User: The target is thiamine-phosphate synthase from Thermus thermophilus.

Target sequence: MLGRLYLVVTPRPGWSLEATLDRTERALAGGVEVVQLRAKDWEARPTLALGERMLALARRYGVPFFLNDRPDLAALLGADGVHLGQNDLTPEEARRFFAGMVGRSTHAPEQALRALEEGVDYLSVGPVWETPTKPGRPAAGLAYVRWAAENLGEKPWYAIGGIDLGNLDQVLEAGARRIVVVRAILDAPDPERAARALRERLYGVA

Starting minibinder: MANRSVDELSDEEIIQLLQDNEDLRYLLIALSAGIPDKQERLRIARSYVRKNPKYLRKWLEMKAKQ

Predicted starting complex, target first:
């Protein structure tokens, strides 16, 4: 029951915890349907502190909360899910001690097919374009999105990587119906309005 | 200096590595709460450390200073 608009929250160096939570809440008010905390390179204690508050916030809006990379911390928080990259614990390993949903990053068709075999709850397909969020990762392009639309069947999947309102129509035309965004909402002047605009476009494809 | 891989560490050394790193104490806690079998906990701990080699490097540097 995963919605179409998925926000990854990456705390910025200049933001307080309160500023991060406020921007997340504005995004939720705009209609974000899944929230992930991605606190890359943070120590565990500050990750848990922000994660606890972000989980509570997401729950007030009825939105599932995912933690990036760390199924152990996700288990300790009681997160709704964990999102695993290609160099993280495998879904089999995580499921030995984490009972929530498992999402999987993929960057090529062979990884996507493996994720299907792993029985993940969803996978991401990208990056469609290069982004500052994951510098140095080459773009998989719209071709990978088209491949995913043709090959992933009913498995929930999300296009990710550089998606914003200006290029969303290209991603939808390639066959995506679920997207992950970071900067398009998180760094918008008005995250609530940005989320609403993206959601209206996602659900207005006809 | 010893260029040890995670597979060369004893079970006791893996546990100590997890205990010595504040980040990884949470992994040990979660594994202990969720997995009754000690060998399965250690298998997953080794997998995590192998996939995140910074923790082994940091631990070996810390031990060399002792």
């Amino acid at each position: 029951m995963l919605g179409r608009l998925y926000l990854v929250v990456t705390p910025r160096p200049g933001w307080s915890l309160e500023a991060t939570l406020d921007r997340t809440e504005r995004a939720l008010a705009g209609g974000v349907e899944v929230v992930q905390l991605r606190a890359k390179d943070w120590e565990a204690r500050p990750t848990l502190a922000l994660g606890e508050r972000m989980l509570a916030l997401a729950r007030r809006y009825g939105v599932p909360f995912f933690l990036n990379d760390r199924p152990d911390l996700a288990a300790l928080l009681g997160a709704d899910g964990v999102h695993l990259g290609q160099n993280d614990l495998t879904p089999e390993e995580a499921r030995r001690f984490f009972a929530g949903m498992v999402g999987r990053s993929t960057h090529a068709p062979e990884q996507a097919l493996r994720a299907l075999e792993e029985g993940v709850d969803y996978l991401s397909v990208g990056p469609v374009w290069e982004t500052p969020t994951k510098p140095g990762r080459p773009a998989a392009g719209l071709a990978y999105v088209r491949w995913a639309a043709e090959n992933l069947g009913e498995k929930p999947w999300y296009a990710i990587g550089g998606i914003d309102l200006g290029n969303l129509d290209q991603v939808l035309e390639a066959g995506a119906r679920r997207i992950v965004v970071v900067r398009a909402i998180l760094d918008a002047p008005d995250p609530e309005r940005a989320a609403r605009a993206l959601r209206e476009r996602l659900y207005g494809v006809a | 200096m010893a260029n040890r891989s995670v597979d060369e560490l004893s079970d006791e050394e893996i546990i100590q590595l997890l205990q010595d790193n504040e980040d990884l104490r949470y992994l040990l806690i979660a594994l202990s709460a969720g997995i009754p079998d000690k060998q399965e906990r250690l298998r997953i701990a080794r997998s995590y450390v192998r996939k995140n080699p910074k923790y082994l490097r940091k631990w070996l540097e810390m031990k060399a200073k002792q």

Every structure and outcome here is a computer prediction, with nothing measured in a lab.

Does L27Y + I35E make the binder–target association less stable?

Advisor: Yes, the predicted association becomes far less stable. In the starting binder, Leu27 rests against target Asp72 and forms a backbone hydrogen bond to it, while loop residue Ile35 covers target Arg96 and Phe97. The candidate has no reliable placement on the target. A bulkier ring may crowd the first site, or a charge may suit the second poorly.

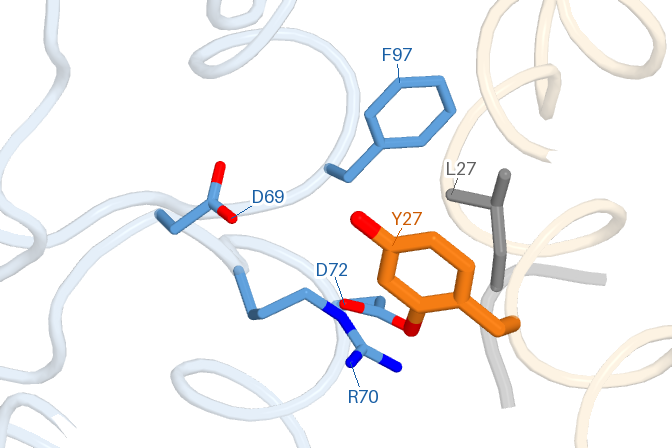
L27Y is shown with the old side chain in gray, the new one in orange, and target Asp69, Arg70, Asp72 and Phe97 in blue. These views use one predicted model apiece and draw its polar contacts as dashes; some don't hold up in repeat predictions, and the text doesn't count them.

User: Does D23W + Y26R tend to improve or spoil binding?

Advisor: It is predicted to spoil it badly. On binder helix 2, Asp23 hydrogen-bonds with the backbone of target Ala44, and Tyr26 lies across target Ala44, Leu48, Leu73 and Leu76. Tryptophan cannot mimic the small carboxylate, and arginine brings charge to a nonpolar patch. Either could explain why no convincing complex emerges.

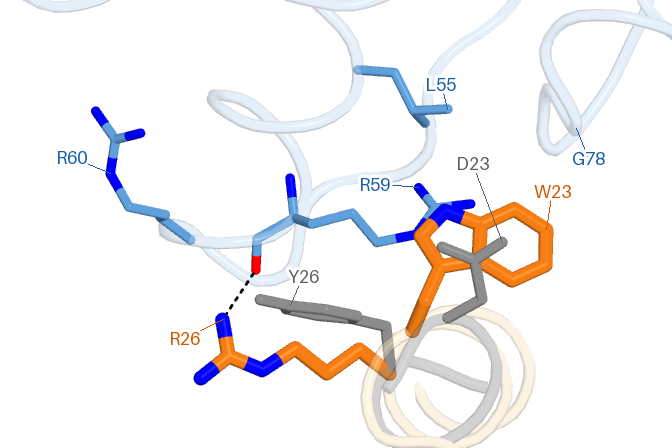
D23W + Y26R is shown with target Leu55, Arg59, Arg60 and Gly78, the old binder overlaid on the new pose.

User: Does D23V + E40W leave binding intact?

Advisor: No, it severely impairs predicted binding, and the binder's position becomes uncertain. Valine removes the polar side chain of binder Asp23, while tryptophan removes the salt bridge from Glu40, on binder helix 3, to target Arg96. This pair alone cannot show which loss matters.

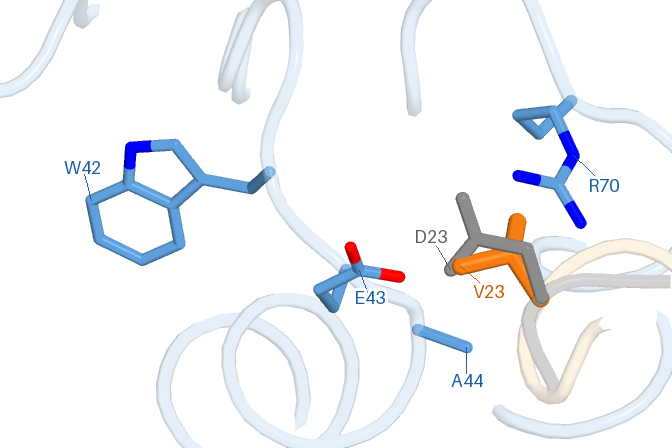
D23V is shown with target Trp42, Glu43, Ala44 and Arg70.

User: What is your best estimate: does Y26T strengthen, weaken or preserve binding?

Advisor: It weakens it greatly, by this prediction, leaving no dependable pose. This single mutation isolates binder Tyr26. Threonine keeps a hydroxyl but is probably too short to cover the three target leucines that the ring reaches.

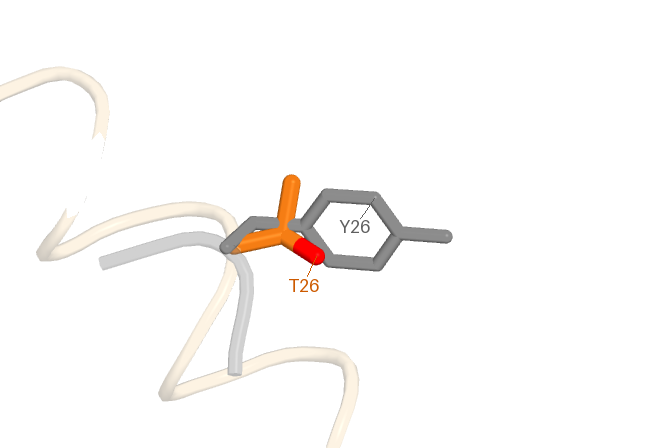
Y26T is shown with the old binder overlaid on the new pose.

User: Summarise the binding consequence of Y26D.

Advisor: Sharply reduced binding is predicted, again without a settled complex. Aspartate gives up the ring and offers the target's leucine patch a charge that is costly to bury. Together with threonine, it suggests that this position needs a broad nonpolar surface.

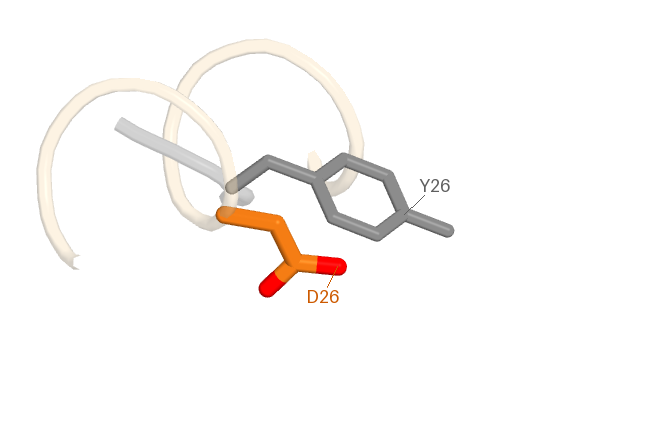
Y26D is shown with the old binder superimposed on the new pose.

User: Does R4K make the association less stable?

Advisor: Probably, though the predicted decline is uncertain. Neither arginine nor lysine at this binder loop position keeps in touch with the target. Elsewhere, target Phe97 gains contact with binder Leu27 and loses it with binder Ile35, an exchange that does not clearly explain the result.

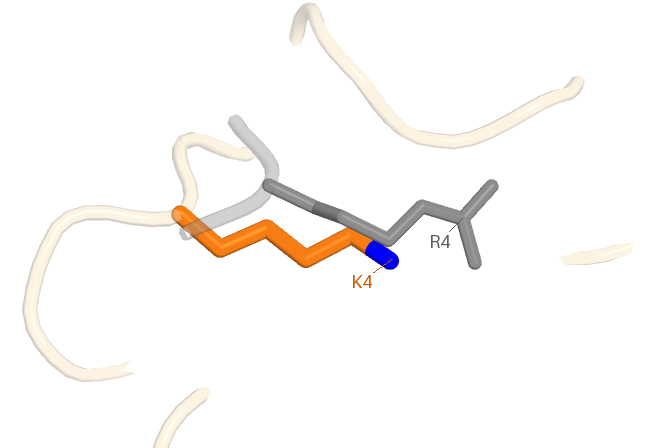
R4K is shown with no target residue close enough to draw.

User: Does I44E tend to improve or spoil binding?

Advisor: It is expected to spoil it severely. Ile44, on binder helix 3, nestles among target Leu89, Arg96 and Phe97. With glutamate, the binder cannot be placed reliably. An acid could in principle pair with the arginine, but this site seems to depend on nonpolar packing.

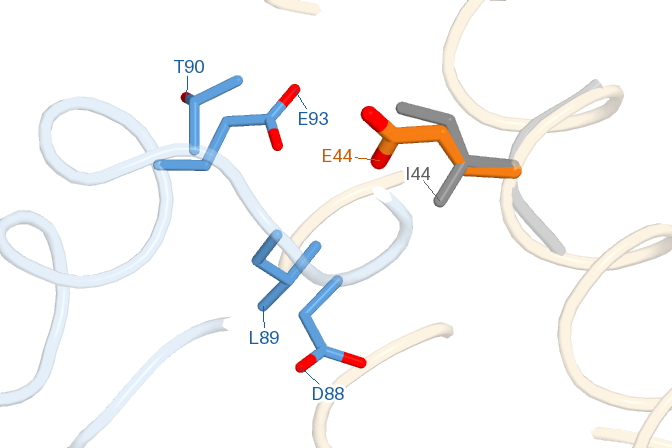
I44E is shown with target Asp88, Leu89, Thr90 and Glu93, the old binder overlaid on the new pose.

User: Does E40N + R43K leave binding intact?

Advisor: Yes, predicted binding is essentially untouched, and the starting design remains the current lead. Binder Glu40 pairs with target Arg96 but sits near target Glu92, while binder Arg43 does the reverse. The new Asn40 still leans on target Arg96, and the new Lys43 makes no lasting contact. Losing attractions and repulsions together may roughly cancel, and a new salt bridge from binder Asp23 to target Arg70 may compensate too.

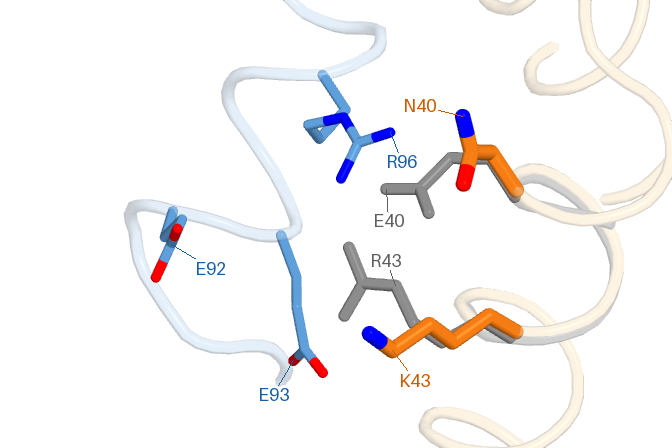
E40N + R43K is shown with target Glu92, Glu93 and Arg96.

User: Would you estimate that R43N + I44F strengthens, weakens or preserves binding?

Advisor: It greatly weakens modelled binding, with no trustworthy pose. Asparagine removes the salt bridge to target Glu92, and phenylalanine may be too bulky for the space beside target Leu89 and Phe97. The previous candidate tolerates losing that bridge, which casts suspicion on I44F without isolating it.

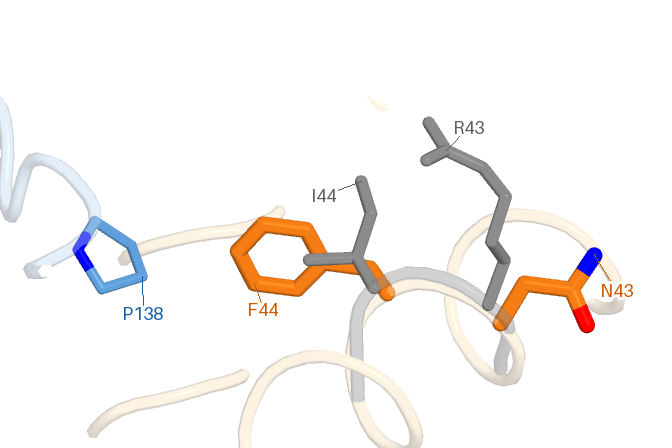
R43N + I44F is shown with target Pro138, the old binder overlaid on the new pose.

User: Summarise the binding consequence of Y48F + N52Y.

Advisor: Slightly enhanced binding is predicted, and this candidate becomes the current lead. Binder Phe48 keeps the tyrosine's contacts with target Arg70 and Leu89, so the hydroxyl appears dispensable. In the binder's following loop, Tyr52 hydrogen-bonds to target Asp88, where the shorter asparagine has no stable partner. Binder Lys51 also settles against that aspartate. The added contacts may explain the gain, though neither mutation can be credited alone.

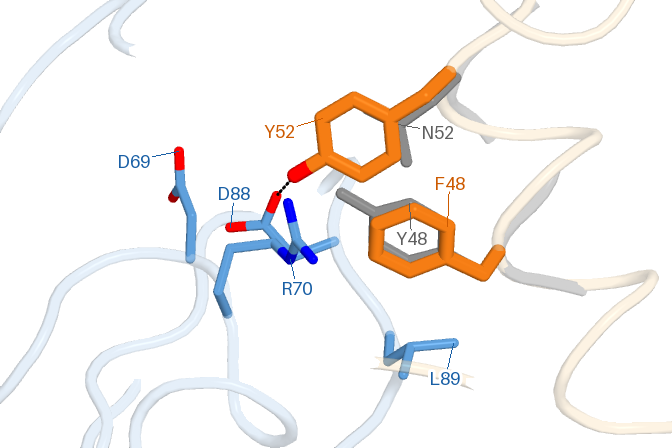
Y48F + N52Y is shown with target Asp69, Arg70, Asp88 and Leu89.

User: Does adding L31S + I35Y make the association less stable?

Advisor: Yes, far less stable in the prediction, with no well-defined complex. Binder Leu31 and Ile35 both touch target Phe97 in the current lead. Serine removes much of one nonpolar side chain, and tyrosine may fit poorly in place of the other.

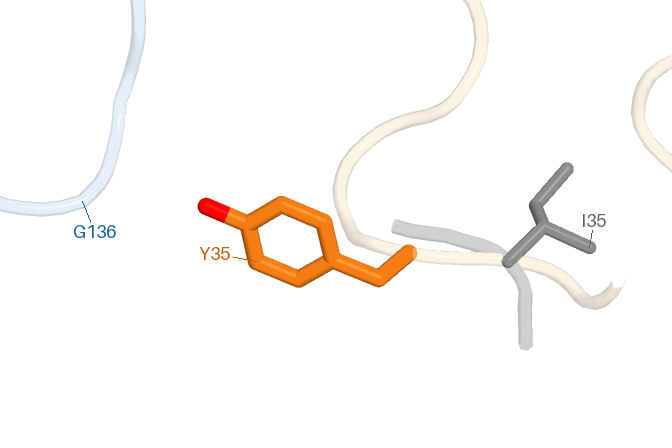
I35Y is shown with target Gly136, the old binder overlaid on the new pose.

User: Does Y52H + Y55D tend to improve or spoil binding?

Advisor: It is predicted to spoil it badly, leaving the docking uncertain. Binder Tyr52 hydrogen-bonds to target Asp88, which histidine may be too short to reach. Tyr55, on binder helix 4, only grazes target Arg70, so any harm from aspartate there might come through the binder's own fold.

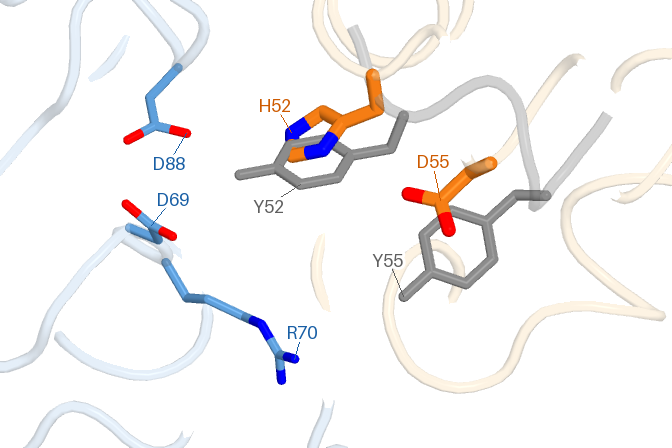
Y52H + Y55D is shown with target Asp69, Arg70 and Asp88.

User: Does Y26V + K51M leave binding intact?

Advisor: No, it impairs computed binding. Binder Val26 touches target Asp72, Leu73 and Leu76 but misses Ala44 and Leu48 of the same target patch. Binder Met51 rests on target Asn87, giving up lysine's salt bridge to target Glu93 and hydrogen bond to the backbone of target Asp88. A salt bridge from binder Glu22 to target Arg45 also disappears. New links, including binder Lys58 to target Glu43, apparently fail to cover these losses.

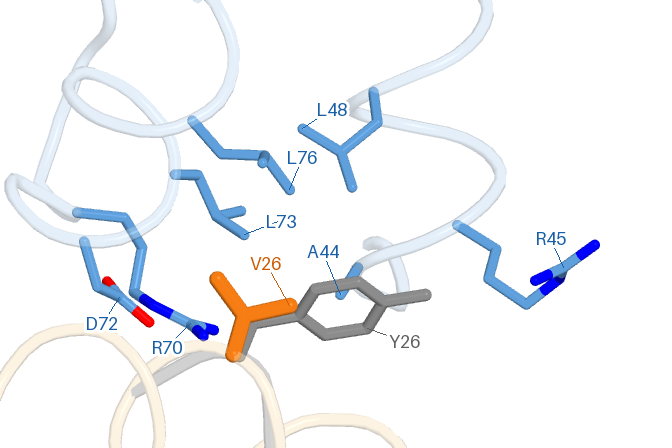
Y26V is shown with target residues including Ala44, Leu48, Asp72, Leu73 and Leu76.

User: By your best estimate, does L17Y + S47R strengthen, weaken or preserve binding?

Advisor: It greatly weakens predicted binding. Binder Arg47 replaces serine's hydrogen bond to target Glu93 with a salt bridge, and binder Lys51 gains bridges to target Asp69 and Asp88 while nearing the like charge of target Lys40. However, binder Glu22, Asp23 and Ile35 each lose a contact. Position 17, on binder helix 1, has no lasting target contact either way. Either larger side chain might disturb the fit, and extra salt bridges do not rescue it.

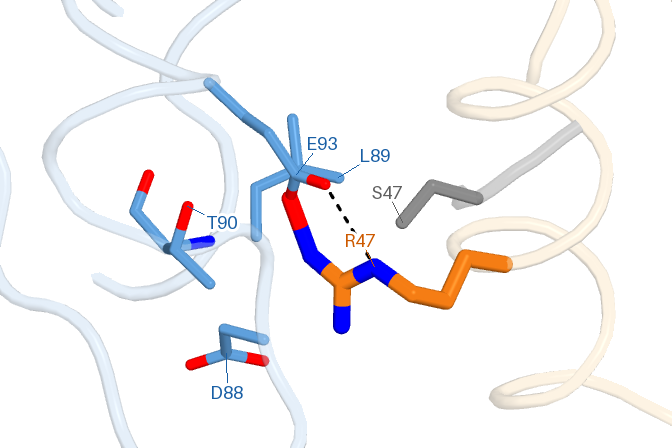
S47R is shown with target Asp88, Leu89, Thr90 and Glu93.

User: Summarise the binding consequence of E40W alone.

Advisor: Enhanced binding is predicted, so E40W joins Y48F + N52Y in the current lead. Binder Trp40 trades a salt bridge with target Arg96 for packing against it, and binder Arg43 no longer sits close to that like charge. A broad aromatic ring suits arginine's flat, charged end, which may explain the gain. This also points to D23V as the likelier problem in D23V + E40W, although the backgrounds differ.

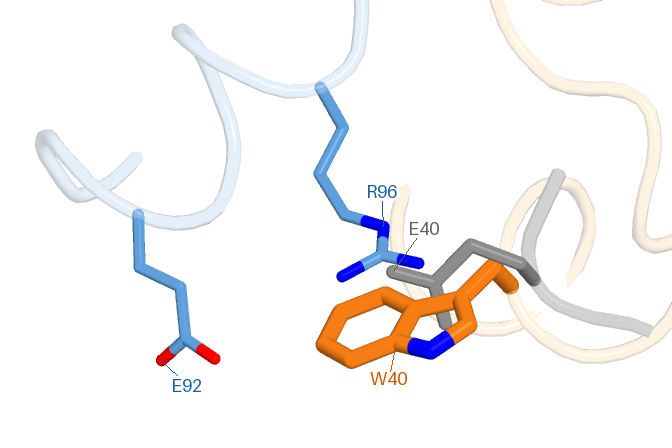
E40W is shown with target Glu92 and Arg96.

User: Does Y26V + I35P make the association less stable?

Advisor: Yes, the modelled association is far less stable, and no clear pose remains. Valine offers the target's leucine patch less surface than tyrosine does. Proline restricts the backbone and may reshape the binder loop that covers target Arg96 and Phe97, so both mutations could contribute.

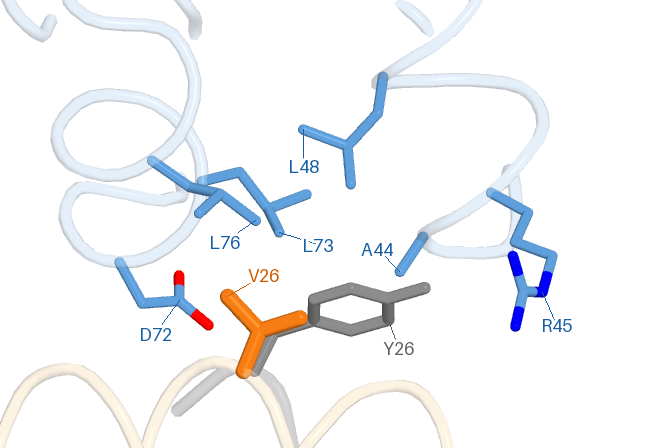
Y26V is shown with target Ala44, Arg45, Leu48, Asp72, Leu73 and Leu76.

User: Does G34A + W40E tend to improve or spoil binding?

Advisor: It seems to do neither in the prediction, so the current lead stays. Gly34, ending binder helix 2, only brushes target Arg96 and Phe97, whereas alanine rests against the phenylalanine. Binder Glu40 regains its salt bridge to target Arg96 while lying near the like charge of target Glu92, and binder Arg43 pairs with target Glu92 and Glu93. Binder Ile35 and Ile44 each lose a contact, so the changes may balance.

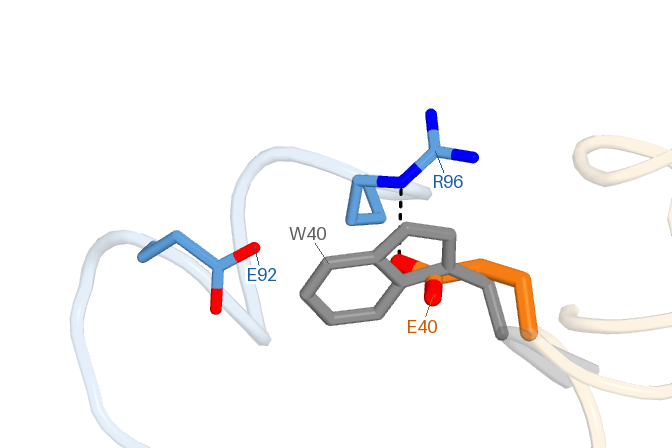
W40E is shown with target Glu92 and Arg96.

User: Does G34A alone leave binding intact?

Advisor: No, it impairs predicted binding. Binder Ala34 and Leu27 gain contact with target Phe97, and binder Trp40 with target Glu92, while binder Asp23 loses its packing against target Ala44. These contacts do not readily explain the decline. Since alanine is tolerated alongside binder Glu40, its effect appears to depend on what occupies that position.

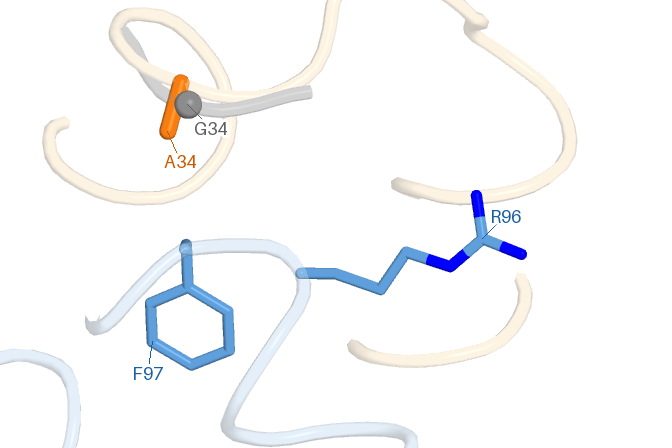
G34A is shown with target Arg96 and Phe97.

User: Would you estimate that R4I + N21I strengthens, weakens or preserves binding?

Advisor: It strengthens it, by this prediction, and both mutations enter the current lead. Neither binder loop position holds a target contact before or after, so the interface does not explain the gain. An effect on the binder's own shape is possible, but the two contributions cannot be separated.

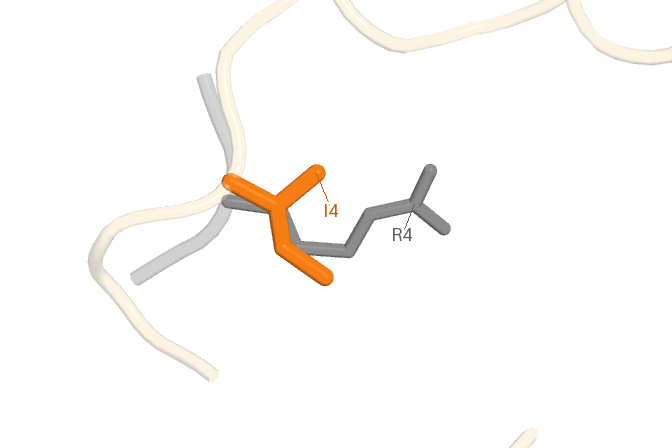
R4I is shown with no target residue close enough to draw.

User: Which design comes out best, and what does this target want from a binder?

Advisor: The best carries R4I + N21I + E40W + Y48F + N52Y. Its predicted binding is far better than the starting design's, and its interface is modelled with confidence.

Final sequence: MANISVDELSDEEIIQLLQDIEDLRYLLIALSAGIPDKQWRLRIARSFVRKYPKYLRKWLEMKAKQ

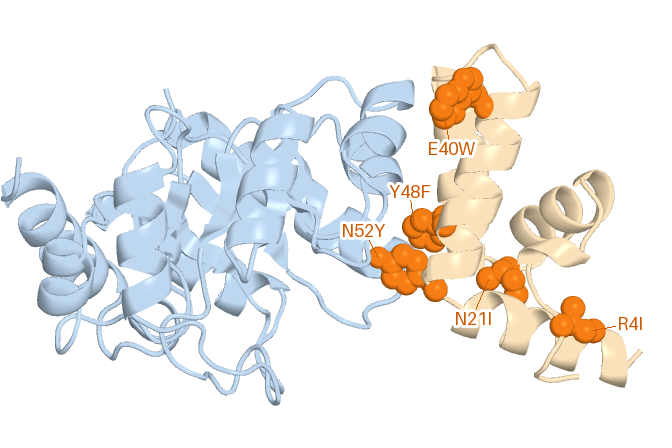
The whole final complex is shown with the target in pale blue, the binder in pale orange, and side chains that differ from the start as orange spheres.

The predictions favor covering two nonpolar areas. A large aromatic residue at binder position 26 spans target Ala44, Leu48, Leu73 and Leu76. Aliphatic side chains, the binder's Ala30, Leu31, Ile35 and Ile44, gather around target Phe97. Single mutations support binder Tyr26 and Ile44 most directly. Nearby, binder Trp40 is favored against target Arg96, binder Phe48 covers target Arg70 and Leu89, and binder Leu27 meets target Asp72.

Around this packing, the favored design keeps polar partners: binder Glu22 for target Arg45, binder Asp23 for target Ala44 and Arg70, binder Ser47 for target Glu93, and binder Lys51 and Tyr52 for target Asp88. Their support comes from modelled contacts and paired mutations, so it is less direct.

On the binder, the predictions argue against small or charged residues at 26, an acid and possibly a bulky ring at 44, and alanine at 34 alongside Trp40. They also discourage giving up established packing simply to add salt bridges.